Client: My target is a DNA-binding protein from Enterobacterales: MITLDIKEFSMLLGIRESEIYHHIRKGIPINGVPFPKPLKQIKTHRFNYEEVMRFIEDLKGKGEL

My starting binder is an antibody Fv: VH: EVQLQQSGTVLARPGASVKMSCEASGYTFTDHDIHWLKKRPGQGLEWIGTIDPEDGEISYNQRFKGKAKLTAVTSTSTAYMELSSLTNEDSAVYYCTRLFSFPRQSQDDDYWGQGTTLTVSS VL: DIQMTQTTSSLSASLGDRVTISCRASQDISRILTWYQQKPDGTVKLLIYYAEILESGVPSRFSGSGSGTDYSLTISNLEQEDVANYFCQQDYDEPWTFGGGTKLEIK

In silico complex, binder last:
Amino acid sequence: MITLDIKEFSMLLGIRESEIYHHIRKGIPINGVPFPKPLKQIKTHRFNYEEVMRFIEDLKGKGEL
Amino acid sequence: EVQLQQSGTVLARPGASVKMSCEASGYTFTDHDIHWLKKRPGQGLEWIGTIDPEDGEISYNQRFKGKAKLTAVTSTSTAYMELSSLTNEDSAVYYCTRLFSFPRQSQDDDYWGQGTTLTVSS
Amino acid sequence: DIQMTQTTSSLSASLGDRVTISCRASQDISRILTWYQQKPDGTVKLLIYYAEILESGVPSRFSGSGSGTDYSLTISNLEQEDVANYFCQQDYDEPWTFGGGTKLEIK
Repeated sequence: MITLDIKEFSMLLGIRESEIYHHIRKGIPINGVPFPKPLKQIKTHRFNYEEVMRFIEDLKGKGEL
Repeated sequence: EVQLQQSGTVLARPGASVKMSCEASGYTFTDHDIHWLKKRPGQGLEWIGTIDPEDGEISYNQRFKGKAKLTAVTSTSTAYMELSSLTNEDSAVYYCTRLFSFPRQSQDDDYWGQGTTLTVSS
Repeated sequence: DIQMTQTTSSLSASLGDRVTISCRASQDISRILTWYQQKPDGTVKLLIYYAEILESGVPSRFSGSGSGTDYSLTISNLEQEDVANYFCQQDYDEPWTFGGGTKLEIK
């Protein structure tokens, strides 16, 4: 399983790391697309790569990127 | 209103065991982890461990393995911590908390129980 | 374990002052750092998360900064209600660890 940290996720999405953390903390979607949750079994705040890429594709479908 | 209500002050002798409680209200108990912290005077907080009430999964600080045992009862929305083989070093205020670690919902703040004071004296 | 160090254990300042409280991690924690305020009555309030984000309902005179191993909390225009113990926490890696705290007094 390929994983990303917050910095890598922020680079792919094109937003600040602090904005990633804000969305995770508050559970706020972007344009109705649910924000990916960090992997619970990994203690260092990492994300599933495929899940992040699906999120980005969903945002492109709504014209957000 | 989210509340974490902890059990009352405990006076204990060395070698005894104590079980303290943390009753949660105002939210869905299984949606959030419960974290236990230790505070001794003049020292920083220590993280004891975390329990996920949904599946009973526990993460312990290695320093507290064998000392602390965490459990949760979903039917009463109550988390428990048992401390065994008490020594003077276990005298502290113990907090149960609902802290940000893995966000599962919007609008949540961090919540702290009022603390349970344990005094171990010979 | 990641050690969190607050070298100043107590700090005394005047109303209206600007103070800075420091927190150092023993390794890079990628700004996964939280500041808490513990009032004299024992209640604890989250002030800042991810080193710089102000929690909802916290006065804007509080701010946080830092990266890597060095972090700070700044309180501008001190008010009497700011008398408290301020401590940092990392949850970058287990075990979670906390700074020893800095007690702020108004003289």

What does the site look like?

Consultant: It spans a helix carrying Glu17, Ser18, Tyr21, His22, Arg25 and Lys26, and a loop from Lys37 to His45. The binder lays aromatic rings against the helix, while H:Asp110, L:Glu55, H:Asp52 and L:Glu94 form salt bridges with Arg25, Lys26, Lys40 and Lys43, respectively. H: and L: mark the heavy and light chains, each numbered sequentially, and target residues have no prefix. Every structure and binding effect here is computed, not measured.

Client: What does H:Asp108→Lys/L:Asp91→Ser do?

Consultant: H:Asp108 only grazes Lys26, and L:Asp91 brushes Tyr21, Lys43 and His45. Computed binding goes down, so the starting design remains our template, the best design so far. No reliable pose emerges, but removing two acids and adding a base may suit this lysine-rich site poorly.

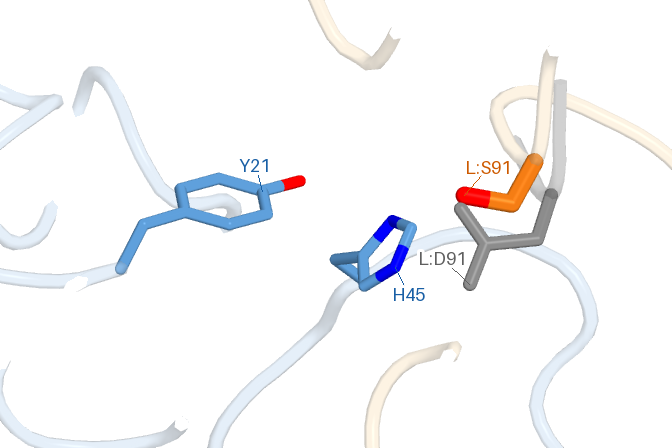
L:Asp91→Ser, with the old side chain in gray, the new one in orange, and target residues Tyr21 and His45 in blue. Here and below, any dashes link polar atoms that lie close in one sampled model; some don't hold up in repeat predictions, and the text doesn't count them.

Client: And L:Tyr50→His?

Consultant: This CDR-L2 tyrosine hydrogen-bonds to Glu17 and lies against Glu17, Ser18 and Tyr21. The variant comes out behind in the prediction and cannot be placed confidently. Histidine is probably too short to supply both the bond and the packing.

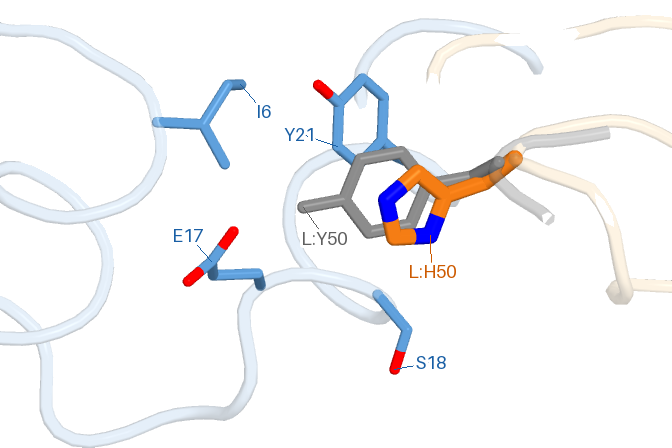
L:Tyr50→His beside Glu17, Ser18 and Tyr21.

Client: What about H:Phe102→Pro/H:Gln105→Pro, in CDR-H3?

Consultant: The phenylalanine rests on Pro38, while the glutamine skims Arg25 and Gly27. Predicted affinity increases greatly, and this becomes the template. H:Pro102 meets Pro38 and His45, H:Pro105 covers Lys26 and Gly27, and H:Ser106 gains hydrogen bonds to the Arg25 backbone. H:Arg104 also no longer sits near the like charge of Lys40. Proline restricts the backbone, so the pair may hold the loop in a fitting shape, though neither can be credited alone.

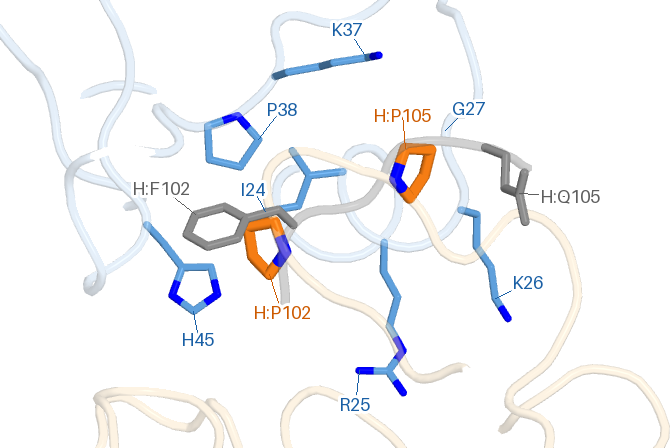
H:Phe102→Pro/H:Gln105→Pro with Arg25, Lys26, Gly27, Pro38 and His45.

Client: How does H:Ser106→Trp/L:Tyr49→Trp fare?

Consultant: The serine makes those bonds to Arg25. L:Tyr49, a framework residue, sits against Tyr21, His22, Arg25 and Lys26 and hydrogen-bonds to His22. Computed binding drops sharply, leaving no dependable pose. Two tryptophans may be too bulky for this stretch of helix.

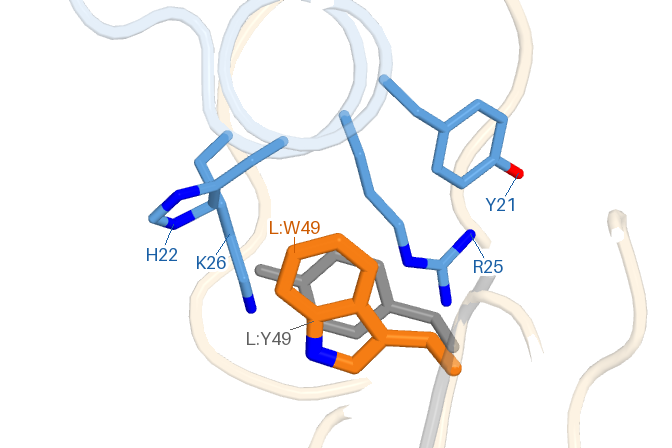
L:Tyr49→Trp among Tyr21, His22, Arg25 and Lys26.

Client: And H:Ser106→Arg/L:Tyr49→Gly?

Consultant: The same contacts with Arg25 and its helix are at stake. This variant falls far behind the template in the prediction, and its placement is uncertain. Glycine would strip away the ring's packing and hydrogen bond, while arginine may be repelled by Arg25 and Lys26.

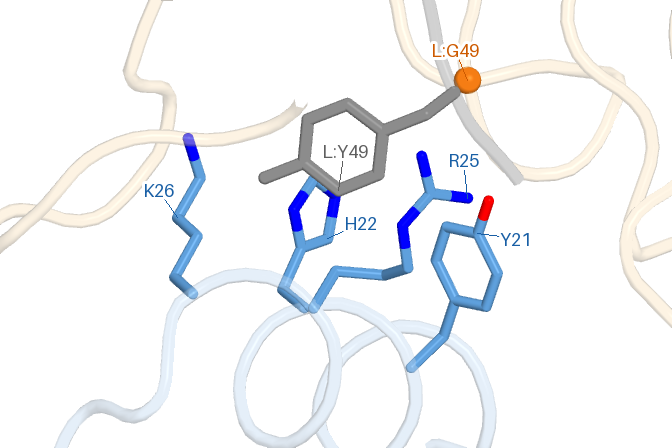
L:Tyr49→Gly facing Tyr21, His22, Arg25 and Lys26.

Client: What happens with H:His32→Tyr/L:Ile32→Tyr?

Consultant: H:His32 has no consistent target contact, whereas L:Ile32, in CDR-L1, touches Tyr21 and His45. Predicted affinity decreases steeply. L:Tyr32 keeps both partners and adds Ile6, H:Tyr32 stays unengaged, and H:Ser106 loses its side-chain bond to Arg25. These changes do not explain so large a loss.

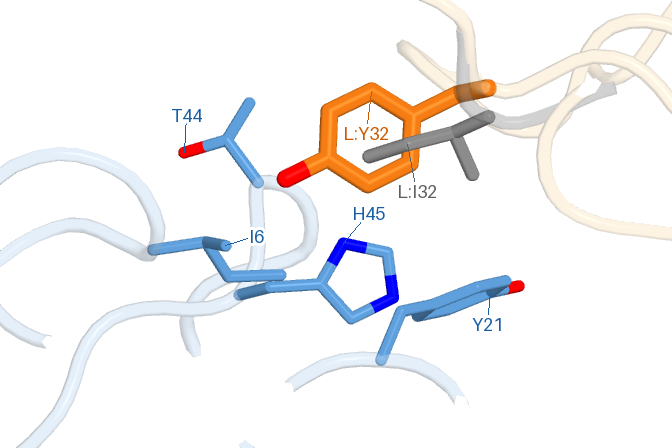
L:Ile32→Tyr near Ile6, Tyr21 and His45.

Client: What about H:Phe100→Leu/H:Pro103→Ile?

Consultant: H:Phe100 presses against Tyr21, Ile24 and Arg25, and H:Pro103 against Lys37, Pro38 and Lys40. The pair is expected to reduce affinity. Leucine retains only Arg25, isoleucine loses Lys37, and the H:Ser106 side-chain bond disappears. H:Pro102 and H:Pro105 pick up helix contacts, but apparently cannot make up for the missing aromatic ring or a looser loop.

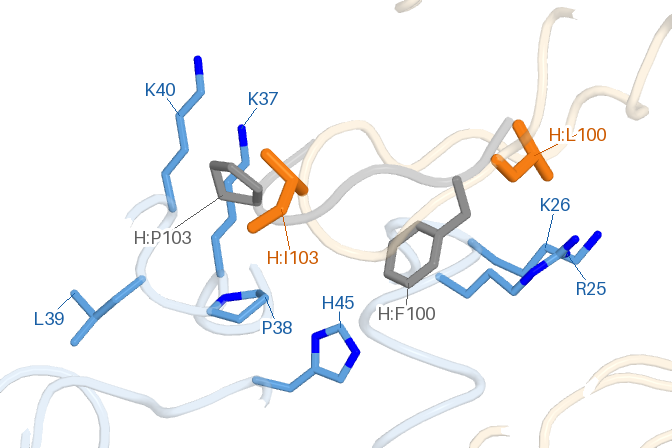
H:Phe100→Leu/H:Pro103→Ile with Arg25, Lys37, Pro38 and Lys40.

Client: And L:Thr34→Ile/L:Asp93→Tyr?

Consultant: The threonine just reaches Arg25, and the aspartate, in CDR-L3, leans on Thr44. Computed binding goes down. L:Ile34 makes no lasting contact, and L:Tyr93 settles on Lys43. Although L:Asp91 gains a hydrogen bond to His45, the salt bridge between L:Glu94 and Lys43 is lost, which may be the greater cost.

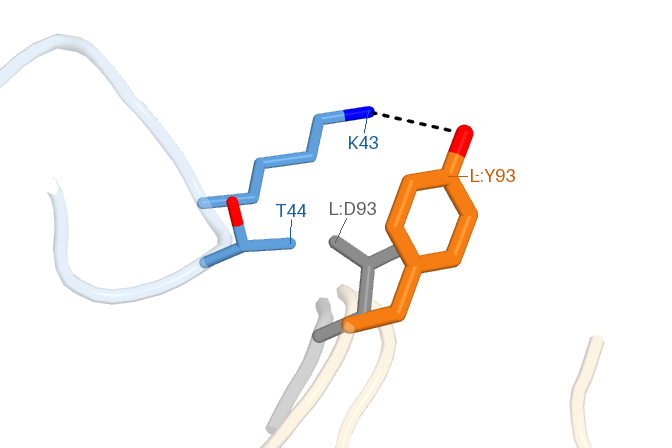
L:Asp93→Tyr beside Lys43 and Thr44.

Client: What does L:Tyr92→Ser do?

Consultant: This tyrosine has only glancing contact with Lys43, Thr44 and His45. Predicted affinity is essentially unchanged, and the template stays. Serine skims the same residues, suggesting that the ring contributes little.

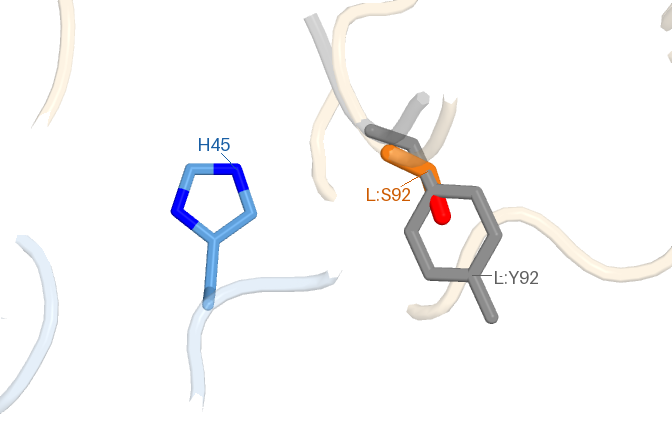
L:Tyr92→Ser near His45.

Client: How about L:Ile32→Phe/L:Ile53→Arg?

Consultant: L:Ile32 contacts Tyr21 and His45, and L:Ile53, in CDR-L2, rests on Ser18. The prediction puts this variant far behind. Phenylalanine adds Ile6, while arginine trades Ser18 for packing with His22 and a salt bridge to Glu19. Those contacts offer no clear reason for the drop, and neither mutation is isolated.

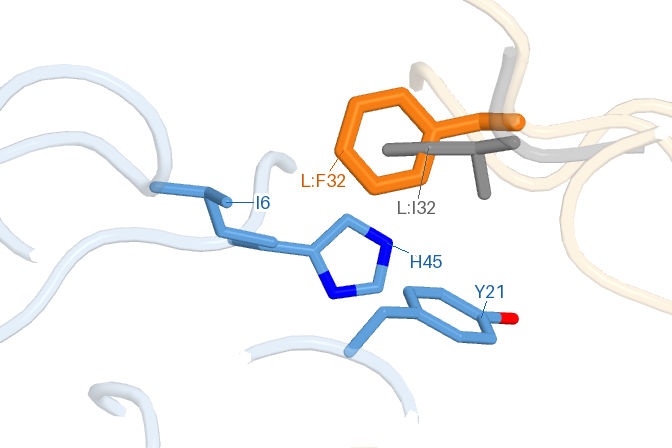
L:Ile32→Phe with Ile6, Tyr21 and His45.

Client: And H:Ser106→Glu/H:Asp108→Gly?

Consultant: The serine bonds to the Arg25 backbone through both its own backbone and its side chain, and the H:Asp108 backbone bonds to Lys26. Predicted affinity decreases. H:Glu106 keeps only the backbone bond, and H:Gly108 hardly reaches Lys26. The loop's hold on the end of the helix may slacken.

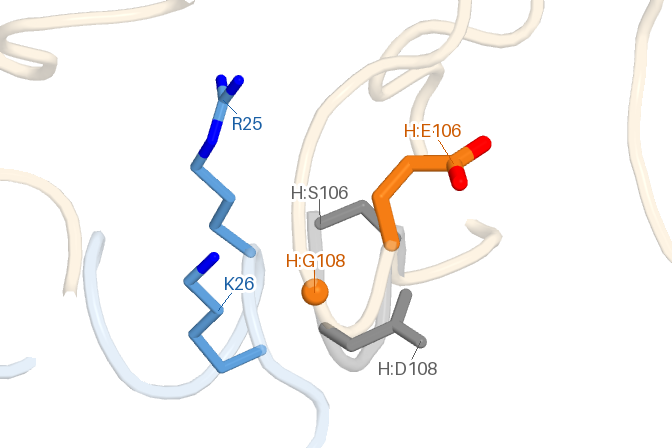
H:Ser106→Glu/H:Asp108→Gly beside Arg25 and Lys26.

Client: What about H:Pro105→Leu?

Consultant: That proline lies over Lys26 and Gly27. Computed binding goes down dramatically, with no trustworthy pose. As a single mutation, this points to H:Pro105 itself, probably for its compact fit or its restraint on the backbone.

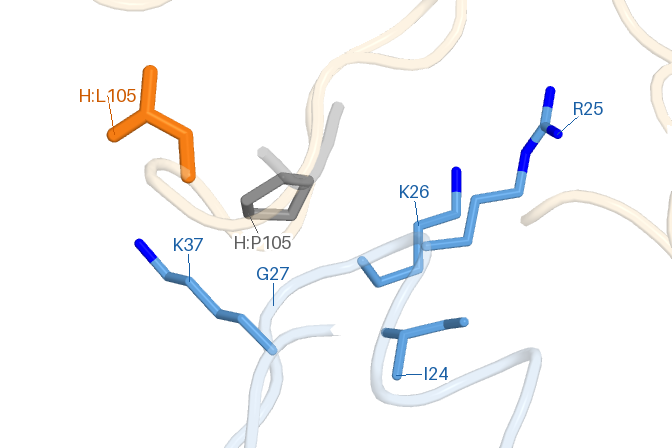
H:Pro105→Leu laid onto the template's pose, near Arg25, Lys26 and Gly27.

Client: How does H:Pro102→Arg/H:Asp108→Thr do?

Consultant: H:Pro102 nestles against Pro38 and His45, and H:Asp108 has its backbone bond to Lys26. These mutations are expected to reduce affinity severely, and the complex cannot be modelled with confidence. Plausibly the loop loses its shape, or arginine brings unwelcome positive charge near Lys40.

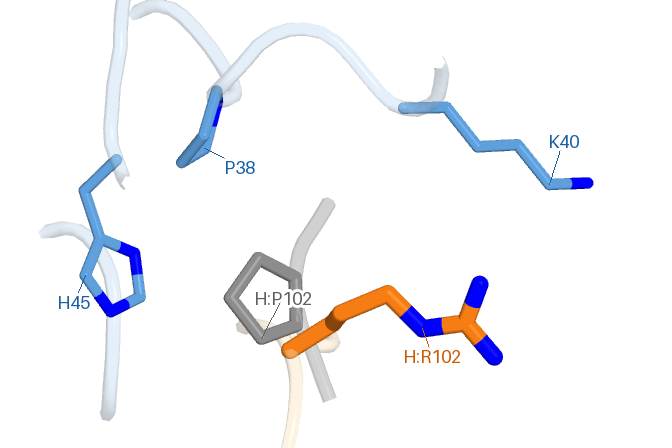
H:Pro102→Arg with Pro38, Lys40 and His45.

Client: And H:Ser106→Ala on its own?

Consultant: That removes the hydroxyl bonded to the Arg25 backbone. The variant comes out about level in the prediction and is not carried forward. Alanine preserves the backbone-to-backbone bond and rests against Arg25, so the hydroxyl appears dispensable.

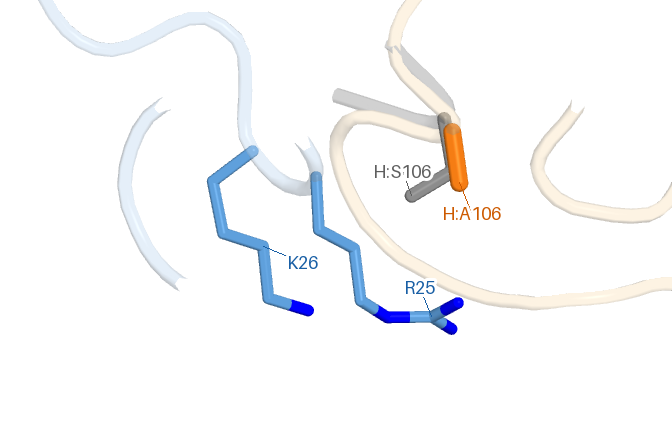
H:Ser106→Ala next to Arg25 and Lys26.

Client: What happens with L:Tyr50→Arg?

Consultant: The tyrosine covers Glu17, Ser18 and Tyr21 and hydrogen-bonds to Glu17. Predicted affinity decreases sharply, and no convincing pose is found. Arginine could in principle pair with Glu17, but this result and the histidine one suggest that the spot favors tyrosine's broad ring and hydroxyl.

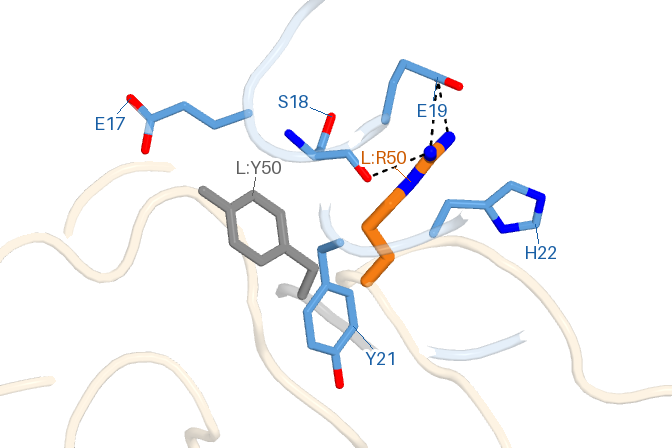
L:Tyr50→Arg facing Glu17, Ser18 and Tyr21.

Client: What about H:Phe100→Tyr/L:Ile32→Phe?

Consultant: Both existing residues touch Tyr21, with H:Phe100 also on Ile24 and Arg25, and L:Ile32 on His45. Computed binding goes up, making this the template. H:Tyr100 lies against Tyr21, Arg25 and His45 and hydrogen-bonds to His45. L:Phe32 adds Ile6, while H:Pro103 leaves Pro38. The new bond may help, but the credit cannot be divided. Since L:Phe32 is accommodated here, its earlier partner L:Arg53 looks the likelier cause of that variant's drop.

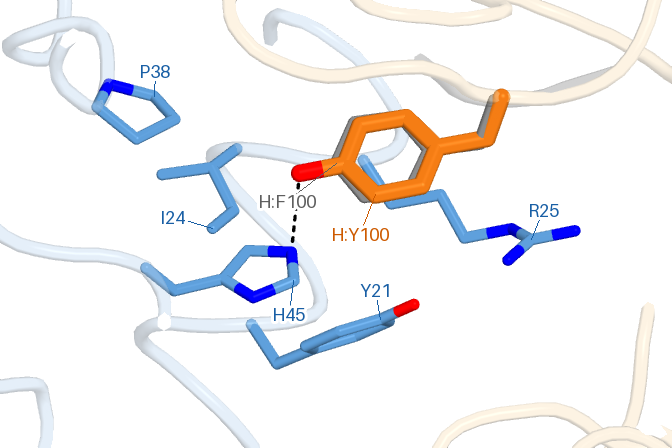
H:Phe100→Tyr among Tyr21, Ile24, Arg25 and His45.

Client: And H:Asp109→Gly?

Consultant: This CDR-H3 aspartate has no stable contact with the target. The mutation is expected to enhance affinity and joins the template. Glycine merely grazes Lys26, and the H:Ser106 side-chain bond and H:Asp108 backbone bond are lost, so contacts do not explain the gain. Glycine might relieve strain in the loop.

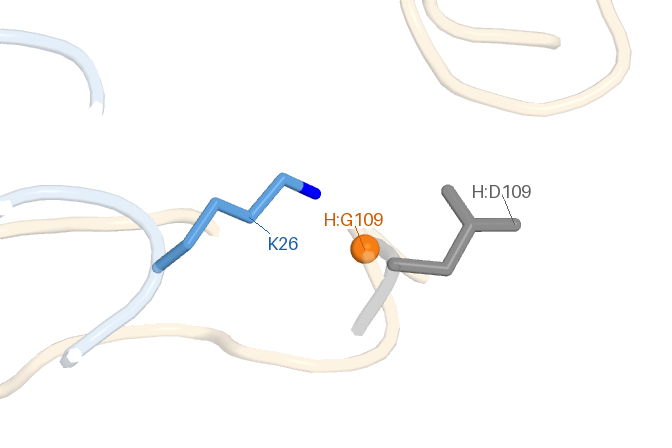
H:Asp109→Gly near Lys26.

Client: What does H:Gln107→Thr do?

Consultant: The glutamine lightly touches Arg25 and Lys26. Computed binding holds about steady, so the template is retained. Threonine forms a hydrogen bond to the Lys26 backbone, which perhaps only replaces one with water.

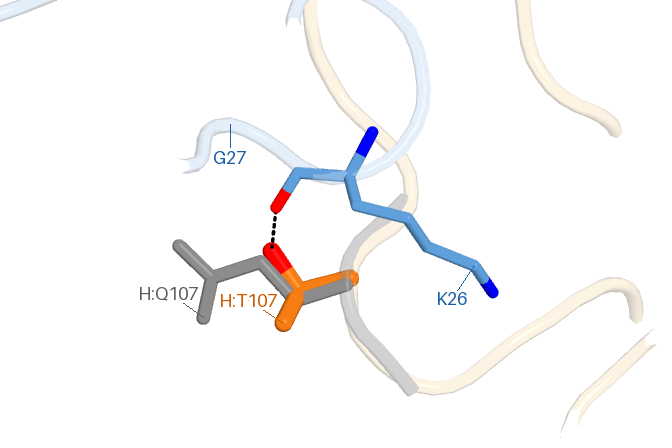
H:Gln107→Thr beside Lys26 and Gly27.

Client: Which design is best overall?

Consultant: The one carrying H:Phe100→Tyr/H:Phe102→Pro/H:Gln105→Pro/H:Asp109→Gly/L:Ile32→Phe. It comes out far ahead of the start in the prediction, with a confidently modelled interface. Its sequence is: VH: EVQLQQSGTVLARPGASVKMSCEASGYTFTDHDIHWLKKRPGQGLEWIGTIDPEDGEISYNQRFKGKAKLTAVTSTSTAYMELSSLTNEDSAVYYCTRLYSPPRPSQDGDYWGQGTTLTVSS VL: DIQMTQTTSSLSASLGDRVTISCRASQDISRFLTWYQQKPDGTVKLLIYYAEILESGVPSRFSGSGSGTDYSLTISNLEQEDVANYFCQQDYDEPWTFGGGTKLEIK

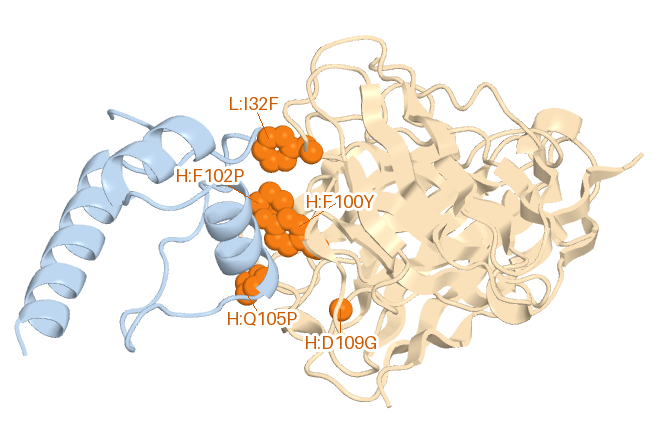
The whole final complex, with the target in pale blue, the binder in pale orange, and side chains that differ from the start as orange spheres.

Client: So what does this target want from a binder?

Consultant: The predictions favor aromatic rings around Tyr21. L:Tyr49, L:Tyr50 and H:Tyr100 combine packing with hydrogen bonds to His22, Glu17 and His45, respectively, and L:Phe32 extends the cluster to Ile6. In CDR-H3 they favor prolines at H:102, H:103 and especially H:105, a small residue at H:106 whose backbone pairs with Arg25, and glycine at H:109.

Around that core, acids match the target's bases in the model: H:Asp52, H:Asp55 and H:Glu57 with Lys40, H:Asp110 with Arg25, L:Glu55 with Lys26, and L:Glu94 with Lys43. L:92 and H:107 appear to have some latitude.

The predictions argue against replacing L:Tyr50 or H:Pro105 and, on evidence from paired mutations only, against replacing L:Tyr49, shrinking H:100 or enlarging H:106. Every variant that introduces lysine or arginine also falls behind, and extra contacts alone are no assurance of higher predicted affinity.